The target was an HDIG domain-containing protein from Eubacteriales, possibly just one domain of it.

Target sequence: MHIVSRVKRQQSSVCCSSEGCDFLLADYIREYVKGECSNSPQGREFYENHLILVAHYGLKLAMETGADPEIVELAAYLHDFSFVMDEKDLNHHEARGVAIAEKLLRQFNYPPDRLEKVKRCILNHSSLIHASGGSPEEACLANADIMSLIARPDYWIRFSAIANQANGSSDWYYEQIAKSWPLLMASARAMVADKFDELKKKVPLAV

Starting nanobody, numbered sequentially rather than by an antibody scheme: QVQLVESGGGLVQPGRSLRLSCAASGYIRSSSMLAWYRQAPGKQRELVASIGSEGLTLYADSVKGRFTISRDNGKNTVYLQMNSLKPEDTAVYYCNVIILDYWGQGTQVTVSS

Here is the predicted structure of the unmutated complex.
Amino acid sequence: MHIVSRVKRQQSSVCCSSEGCDFLLADYIREYVKGECSNSPQGREFYENHLILVAHYGLKLAMETGADPEIVELAAYLHDFSFVMDEKDLNHHEARGVAIAEKLLRQFNYPPDRLEKVKRCILNHSSLIHASGGSPEEACLANADIMSLIARPDYWIRFSAIANQANGSSDWYYEQIAKSWPLLMASARAMVADKFDELKKKVPLAV
Amino acid sequence: QVQLVESGGGLVQPGRSLRLSCAASGYIRSSSMLAWYRQAPGKQRELVASIGSEGLTLYADSVKGRFTISRDNGKNTVYLQMNSLKPEDTAVYYCNVIILDYWGQGTQVTVSS
Repeated sequence: MHIVSRVKRQQSSVCCSSEGCDFLLADYIREYVKGECSNSPQGREFYENHLILVAHYGLKLAMETGADPEIVELAAYLHDFSFVMDEKDLNHHEARGVAIAEKLLRQFNYPPDRLEKVKRCILNHSSLIHASGGSPEEACLANADIMSLIARPDYWIRFSAIANQANGSSDWYYEQIAKSWPLLMASARAMVADKFDELKKKVPLAV
Repeated sequence: QVQLVESGGGLVQPGRSLRLSCAASGYIRSSSMLAWYRQAPGKQRELVASIGSEGLTLYADSVKGRFTISRDNGKNTVYLQMNSLKPEDTAVYYCNVIILDYWGQGTQVTVSS
């Protein structure tokens, strides 16, 4: 088996251009995802308010929990990427994200057992209950996803107002936060506690 | 549709060099990742090298220090400079734009004494 970015039994690194710097596969995937998001103002906002924050929080949680940081980071960039690739998709589709991640990572000869872990993270990220019963990486991604919602209320309130015209209640954002908060890991709550407290002051919860 | 045409392969002795070229017809976003793959008889196709939009490169461990990928966005072309060739580099070489499923004919590289 040939592994381009990571050798499970041996350390390896990805080397950048002739300038001699090293890059990881996650750095290449981040730059690809950022590039694709940059094709529209909406995509740029989505990257800046969601994808990079999920990766940021996911990596912090991985450090605390011992989850594999590469798995978490790859899954973070790719979990909602289907939304960027399909301009008509106003809702997240886990299965589409899984298909994109498989297609992309297989081209890098990513190890099958690690690819399966990335796919499981993406598949389960919308259900914090299912993710908490899964791998540490699955828990990190699902928690980081909610943390990004808490961290960017103005963005997500605009997003939910637009989506609600197609899919229901204007209260989606507040309902998501209210039902997710008690299910978050203690470390996840600690990292966004100040933002959650500010949110409680600004909006009526459960009214 | 994008068509990919590989060229520059041939029969060479161990220790020699070859430069592969891949010309793409049609639009390729500057943000796209471009890559070279190879497939030896009876083996699966494997990534050899890739290059991203900002010049970030990735190499298979077996070719690091010997192969260099580059791109010319103005010519819609990606190159693979292959130095210090070994018999185990013998394969059909393909280029591709990452995520797209299109594959060209490939170009044969044979390294034999």

All structures and binding effects described here were computed, not measured.

## Variant 1

Arg29→Lys + Leu58→Lys came out behind the starting nanobody, the first template, in the prediction. Arg29, in CDR1, had formed a salt bridge with target Glu36. Leu58, in CDR2, had lain against the target's Val4, Val14, Tyr28 and Phe108. The variant had no reliable pose. A charge among those nonpolar groups may have been costly, but the mutations were not tested separately.

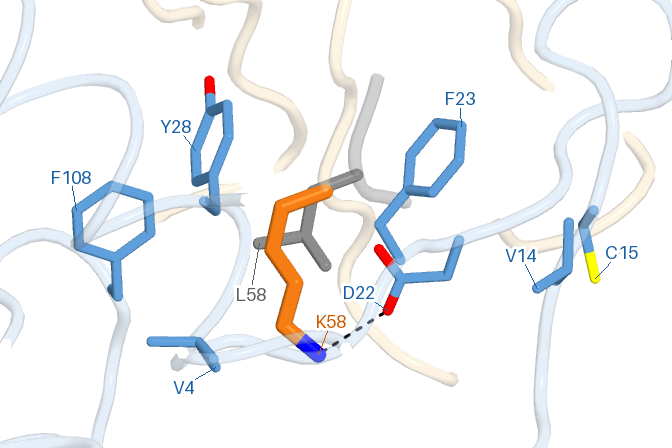
Binder Leu58→Lys near Val14, Tyr28 and Phe108, with the old side chain gray, the new one orange and target residues blue. Only one of the repeated predictions is pictured each time, with dashes for its possible hydrogen bonds; some don't hold up in repeat predictions, and the text doesn't count them.

## Variant 2

Arg29→Tyr + Leu58→Trp was predicted to diminish binding, and the complex could not be modelled with confidence. Tyrosine cannot form a salt bridge with target Glu36, and tryptophan is much bulkier than leucine. Either could have been responsible.

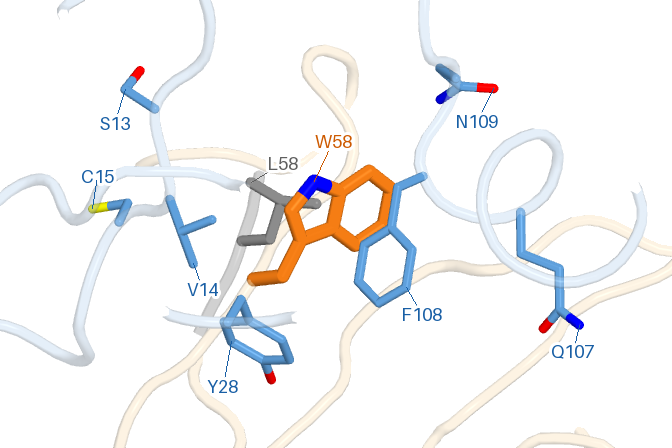
Binder Leu58→Trp near target Val14, Tyr28 and Phe108.

## Variant 3

Ser31→Gln + Tyr59→Phe was predicted to be harmful. Ser31, in CDR1, had sat against target Gly35 and hydrogen-bonded to Glu36, while Tyr59, in CDR2, only grazed target Val4, Cys15 and Cys16. Glutamine may have been too long for the serine's place, though paired mutations and an uncertain pose left this open.

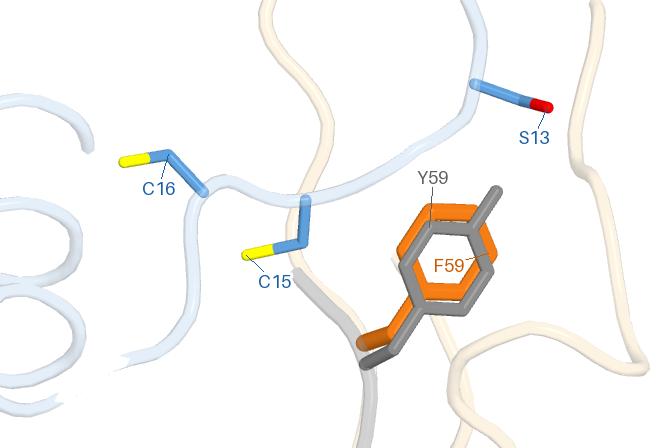
Binder Tyr59→Phe near target Ser13, Cys15 and Cys16.

## Variant 4

With Leu56→Glu, the nanobody came out behind in the prediction. This CDR2 leucine had covered target Phe23, Tyr28 and Glu31. No dependable pose emerged, but a carboxylate would probably be unwelcome beside aromatic rings and another acid.

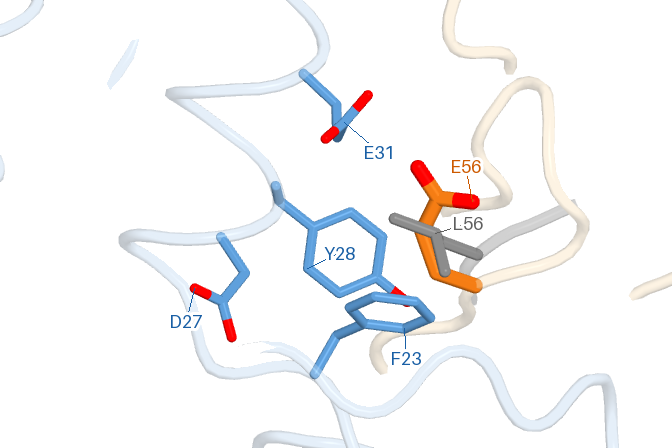
Binder Leu56→Glu near target Phe23, Tyr28 and Glu31.

## Variant 5

Ser32→Arg + Met33→Ile, both in CDR1, was predicted to boost binding. Ser32 had made no lasting contact, whereas arginine lay against target Glu36 and formed a salt bridge with it. Ile33 kept methionine's contacts with target Tyr28 and Tyr32 but lost Phe108 as the pose shifted. The new charge pair was a plausible source of the gain, although neither mutation was isolated. This variant became the template.

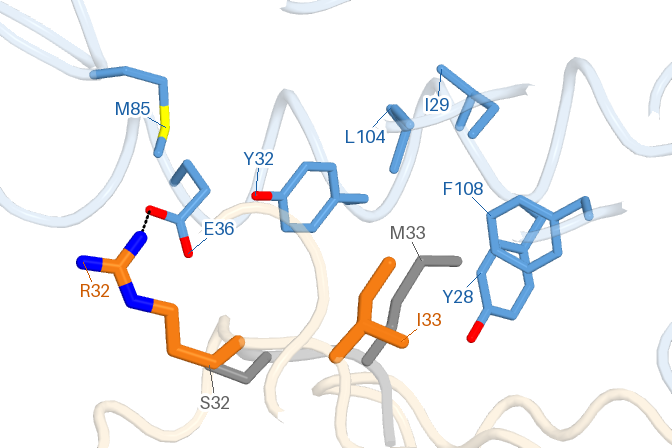
Binder Ser32→Arg + Met33→Ile near target Tyr28, Tyr32, Glu36 and Phe108.

## Variant 6

The prediction put Leu56→Gln behind the new template. Leucine had touched target Cys16, Phe23, Tyr28 and Glu31, of which glutamine retained only Tyr28. The pose moved, bringing binder Ser50 against Tyr28. Since a neutral amide also fared poorly, the site seemed to prefer a nonpolar side chain.

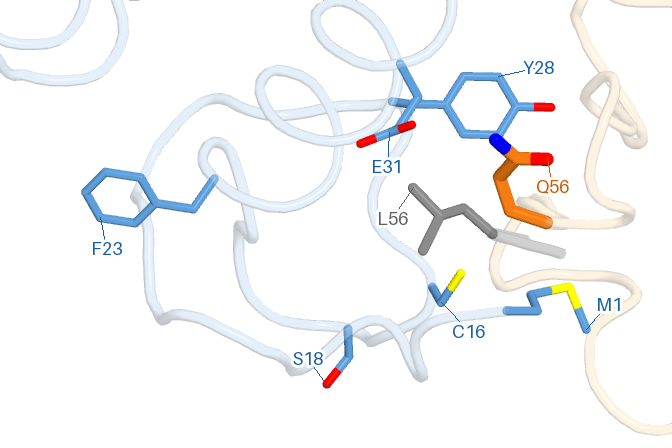
Binder Leu56→Gln near target Cys16, Phe23, Tyr28 and Glu31.

## Variant 7

Leu58→Phe was predicted to diminish binding sharply. Leucine had nestled against target Tyr28 and Phe108, and the variant had no trustworthy pose. A rigid ring may have been hard to accommodate in this template's arrangement.

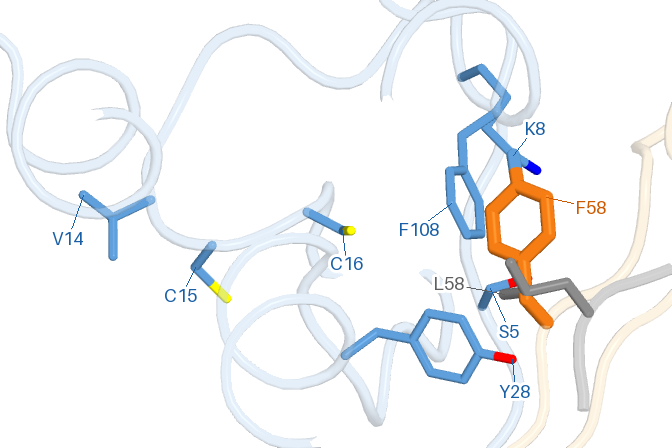
Binder Leu58→Phe near target Val14, Tyr28 and Phe108.

## Variant 8

Arg29→Ile came out far behind in the prediction. Arginine had paired with target Glu36 and rested against Asn39. The new pose was unreliable, but isoleucine has neither the charge nor the reach for that role, which suggested that the salt bridge mattered.

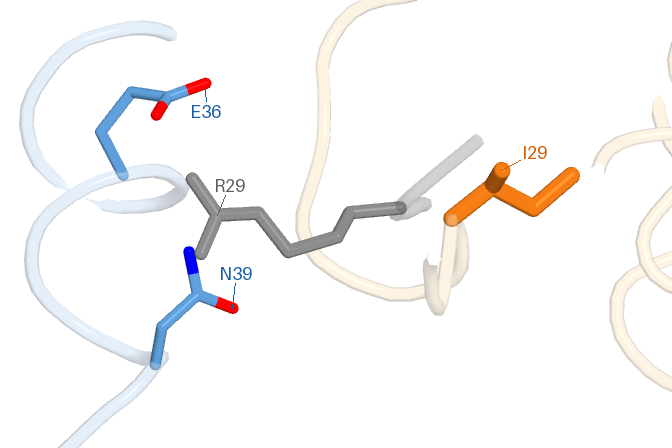
Binder Arg29→Ile near target Glu36 and Asn39.

## Variant 9

Leu58→Phe + Asn96→Lys was predicted to be harmful. In a shifted pose, Phe58 kept target Tyr28 and Phe108 and added Ile3. Asn96, in CDR3, had brushed target Gln107, while lysine found no steady partner. The ring could therefore fit in some poses, and the contacts did not clearly explain the loss.

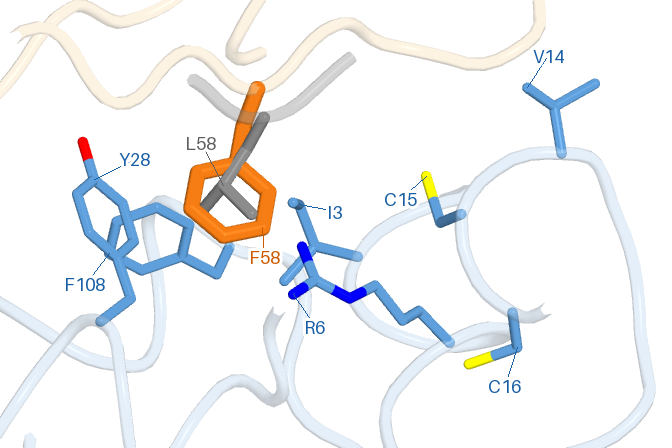
Binder Leu58→Phe near target Ile3, Tyr28 and Phe108.

## Variant 10

Ser50→Asn came out ahead in the prediction. The CDR2 serine had hydrogen-bonded to target Tyr28. Asparagine preserved that bond and also packed against Tyr28 and Phe108, apparently filling spare room without giving up a polar partner for the tyrosine. It joined Arg32 and Ile33 in the template.

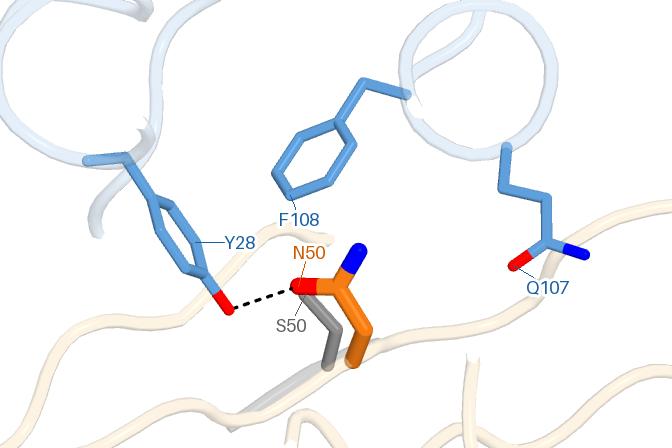
Binder Ser50→Asn near target Tyr28, Gln107 and Phe108.

## Variant 11

Ile99→Leu, in CDR3, was predicted to be helpful. Isoleucine had contacted target Lys103 and Leu104, with a backbone hydrogen bond to Lys103. Leucine kept these, reached target Tyr32 and Ile100, and added a backbone bond to Gln107.

As the pose shifted, binder Tyr37 bonded to the backbone of Gln107, binder Asn96 also bonded to Gln107, and binder Leu47 met Phe108. Moving the side-chain branch one carbon outward probably let the loop seat better against this helix. The mutation was carried forward.

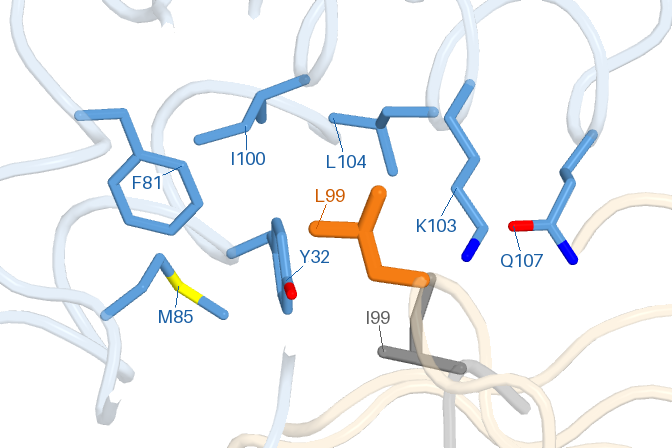
Binder Ile99→Leu near target Tyr32, Ile100, Lys103, Leu104 and Gln107.

## Variant 12

For Ile98→Trp, the predicted harm was large. This CDR3 isoleucine had leaned on target Gln107, and no convincing pose was found with tryptophan. The indole may have crowded a residue that several parts of the nanobody relied on for hydrogen bonds.

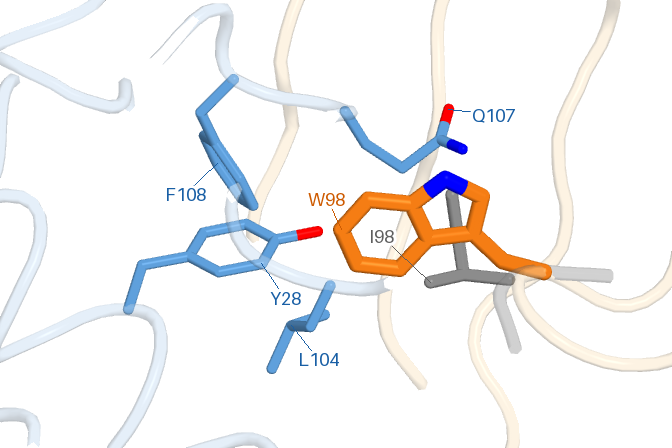
Binder Ile98→Trp near target Leu104, Gln107 and Phe108.

## Variant 13

Leu56→Val was predicted to diminish binding greatly. Valine still touched target Phe23 and Tyr28 and kept the backbone bond to Tyr28, but no longer reached Glu31. Elsewhere, binder Tyr37 and Leu47 settled against target Gln107, while Tyr37 lost its bond to that residue's backbone, and Asn96 and the Leu99 backbone lost their bonds to Gln107. Being nonpolar seemed insufficient at position 56 without leucine's length and shape.

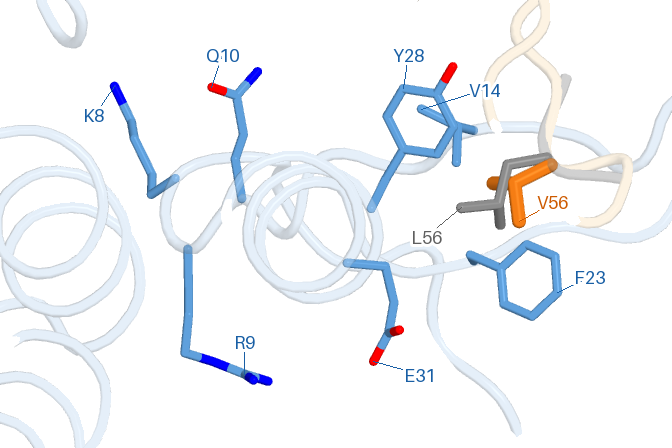
Binder Leu56→Val near target Phe23, Tyr28 and Glu31.

## Variant 14

On the template now carrying Asn50 and Leu99, Leu58→Phe was predicted to be harmless, with about the same result as leucine. The ring kept target Phe108 and exchanged Tyr28 for Val7 and Asn109.

Binder Ile33 and Leu47 lost Phe108, while Tyr37 and Leu47 gained packing on target Gln107. Binder Asn50 bonded to the Gln107 backbone as Tyr37 ceased to. These exchanges may have cancelled out, and the cost of phenylalanine appeared to depend on its surroundings. The template kept leucine.

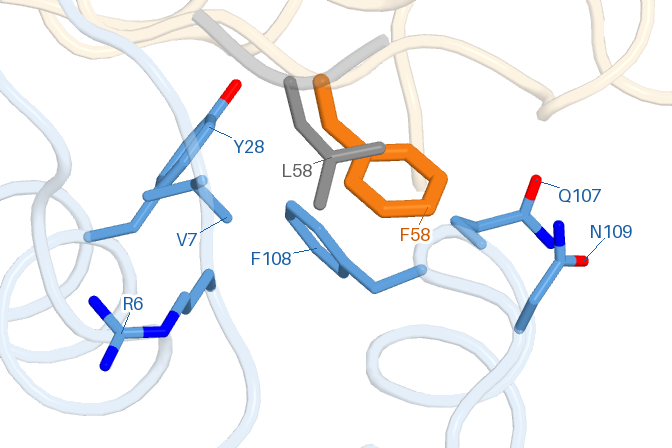
Binder Leu58→Phe near target Val7, Tyr28, Phe108 and Asn109.

## Variant 15

Leu56→Gly fell far behind in the prediction. The backbone bond to target Tyr28 survived, but the packing on Phe23, Tyr28 and Glu31 went with the side chain. The pose shifted, and binder Asn96 lost its bond to target Gln107. As with valine, a smaller residue here seemed to unsettle distant contacts.

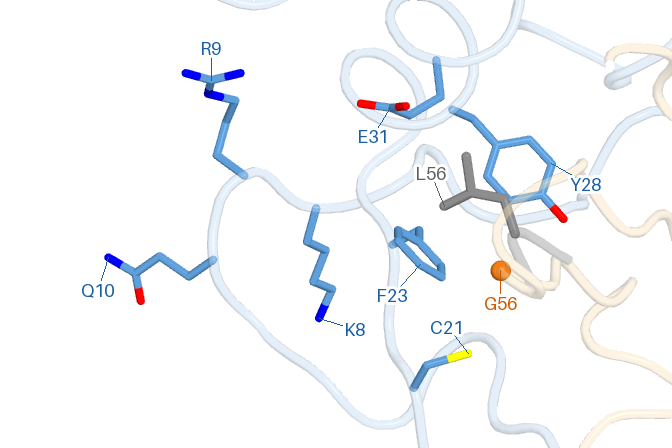
Binder Leu56→Gly near target Phe23, Tyr28 and Glu31.

## Variant 16

Gly52→Val, in CDR2, was predicted to diminish binding. Glycine's backbone hydrogen bond to target Tyr28 gave way to valine packing on Tyr28 and Tyr32. Binder Ile33, which had regained target Phe108 in this template, lost both that residue and Tyr28, and binder Arg29 lost its salt bridge to Glu36. The added bulk probably displaced CDR1.

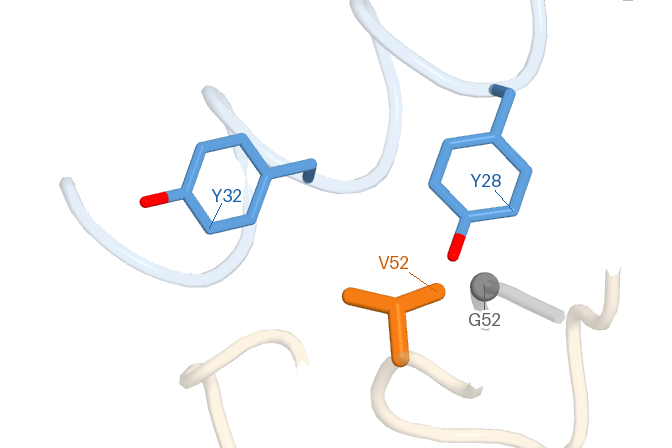
Binder Gly52→Val near target Tyr28 and Tyr32.

## Variant 17

Arg32→Gly + Ile33→Ala was predicted to be very harmful, and left the pose uncertain. The pair removed the arginine that engaged target Glu36 and trimmed the side chain lying against target Tyr28, Tyr32 and Phe108. The lost charge and the lost packing could each have contributed.

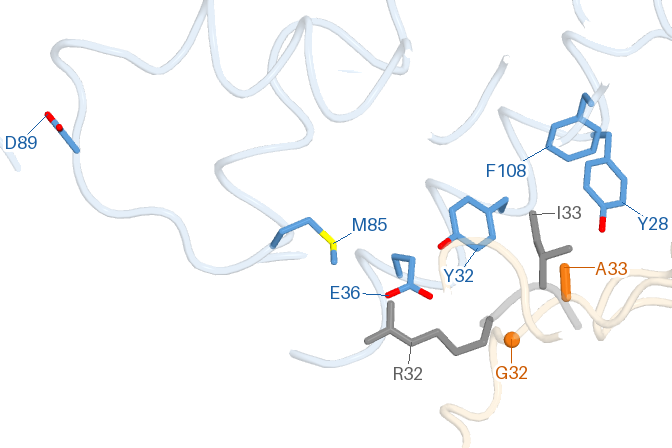
Binder Arg32→Gly + Ile33→Ala near target Tyr28, Tyr32, Glu36 and Phe108.

## Variant 18

Thr57→Ala came out behind in the prediction. The CDR2 threonine had only skimmed target Tyr28, and alanine lightly touched Tyr28 and Val14. These contacts did not account for the loss, though threonine may have helped shape the strand between binder Leu56 and Leu58.

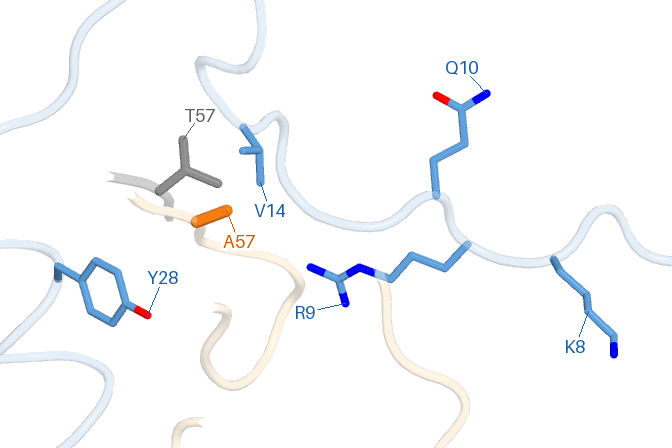
Binder Thr57→Ala near target Val14 and Tyr28.

## The final design

The best design was variant 11, carrying Ser32→Arg + Met33→Ile + Ser50→Asn + Ile99→Leu. It came out far ahead of the starting nanobody in the prediction, with a confidently modelled interface.

Final sequence: QVQLVESGGGLVQPGRSLRLSCAASGYIRSSRILAWYRQAPGKQRELVANIGSEGLTLYADSVKGRFTISRDNGKNTVYLQMNSLKPEDTAVYYCNVILLDYWGQGTQVTVSS

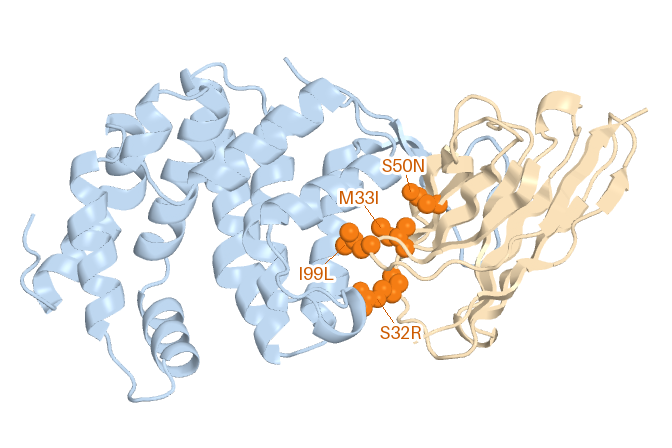
The final complex, with the target pale blue, the binder pale orange and the side chains that differ from the start as orange spheres.

## What this target wants

The predictions favored medium-sized aliphatic side chains against the target's aromatic residues: binder Ile33 on Tyr28, Tyr32 and Phe108, Leu58 on Tyr28 and Phe108, and Leu56 on Phe23, Tyr28 and Glu31. Leucine outperformed the charged, polar and smaller residues tried at position 56, and phenylalanine at 58 was at best neutral. Target Tyr28 also took hydrogen bonds, for which asparagine at binder position 50 and glycine at 52 were preferred.

Around target Glu36, the models favored positive charge from binder Arg29 and Arg32, with the small Ser31 bonding to Glu36 and Asn39. Along the target helix from Ile100 to Phe108, they favored leucine at binder position 99 and isoleucine over tryptophan at 98. Binder Tyr37 and Asn96 bonded there to Gln107, Leu47 covered Phe108, and Asp101 paired with Lys103.

The changes to avoid, by these predictions, were adding bulk at binder positions 52 or 98, replacing Arg29 with a nonpolar residue, shortening Leu56 or making it polar, stripping back positions 32 and 33 together, and trimming Thr57 despite its slight contact.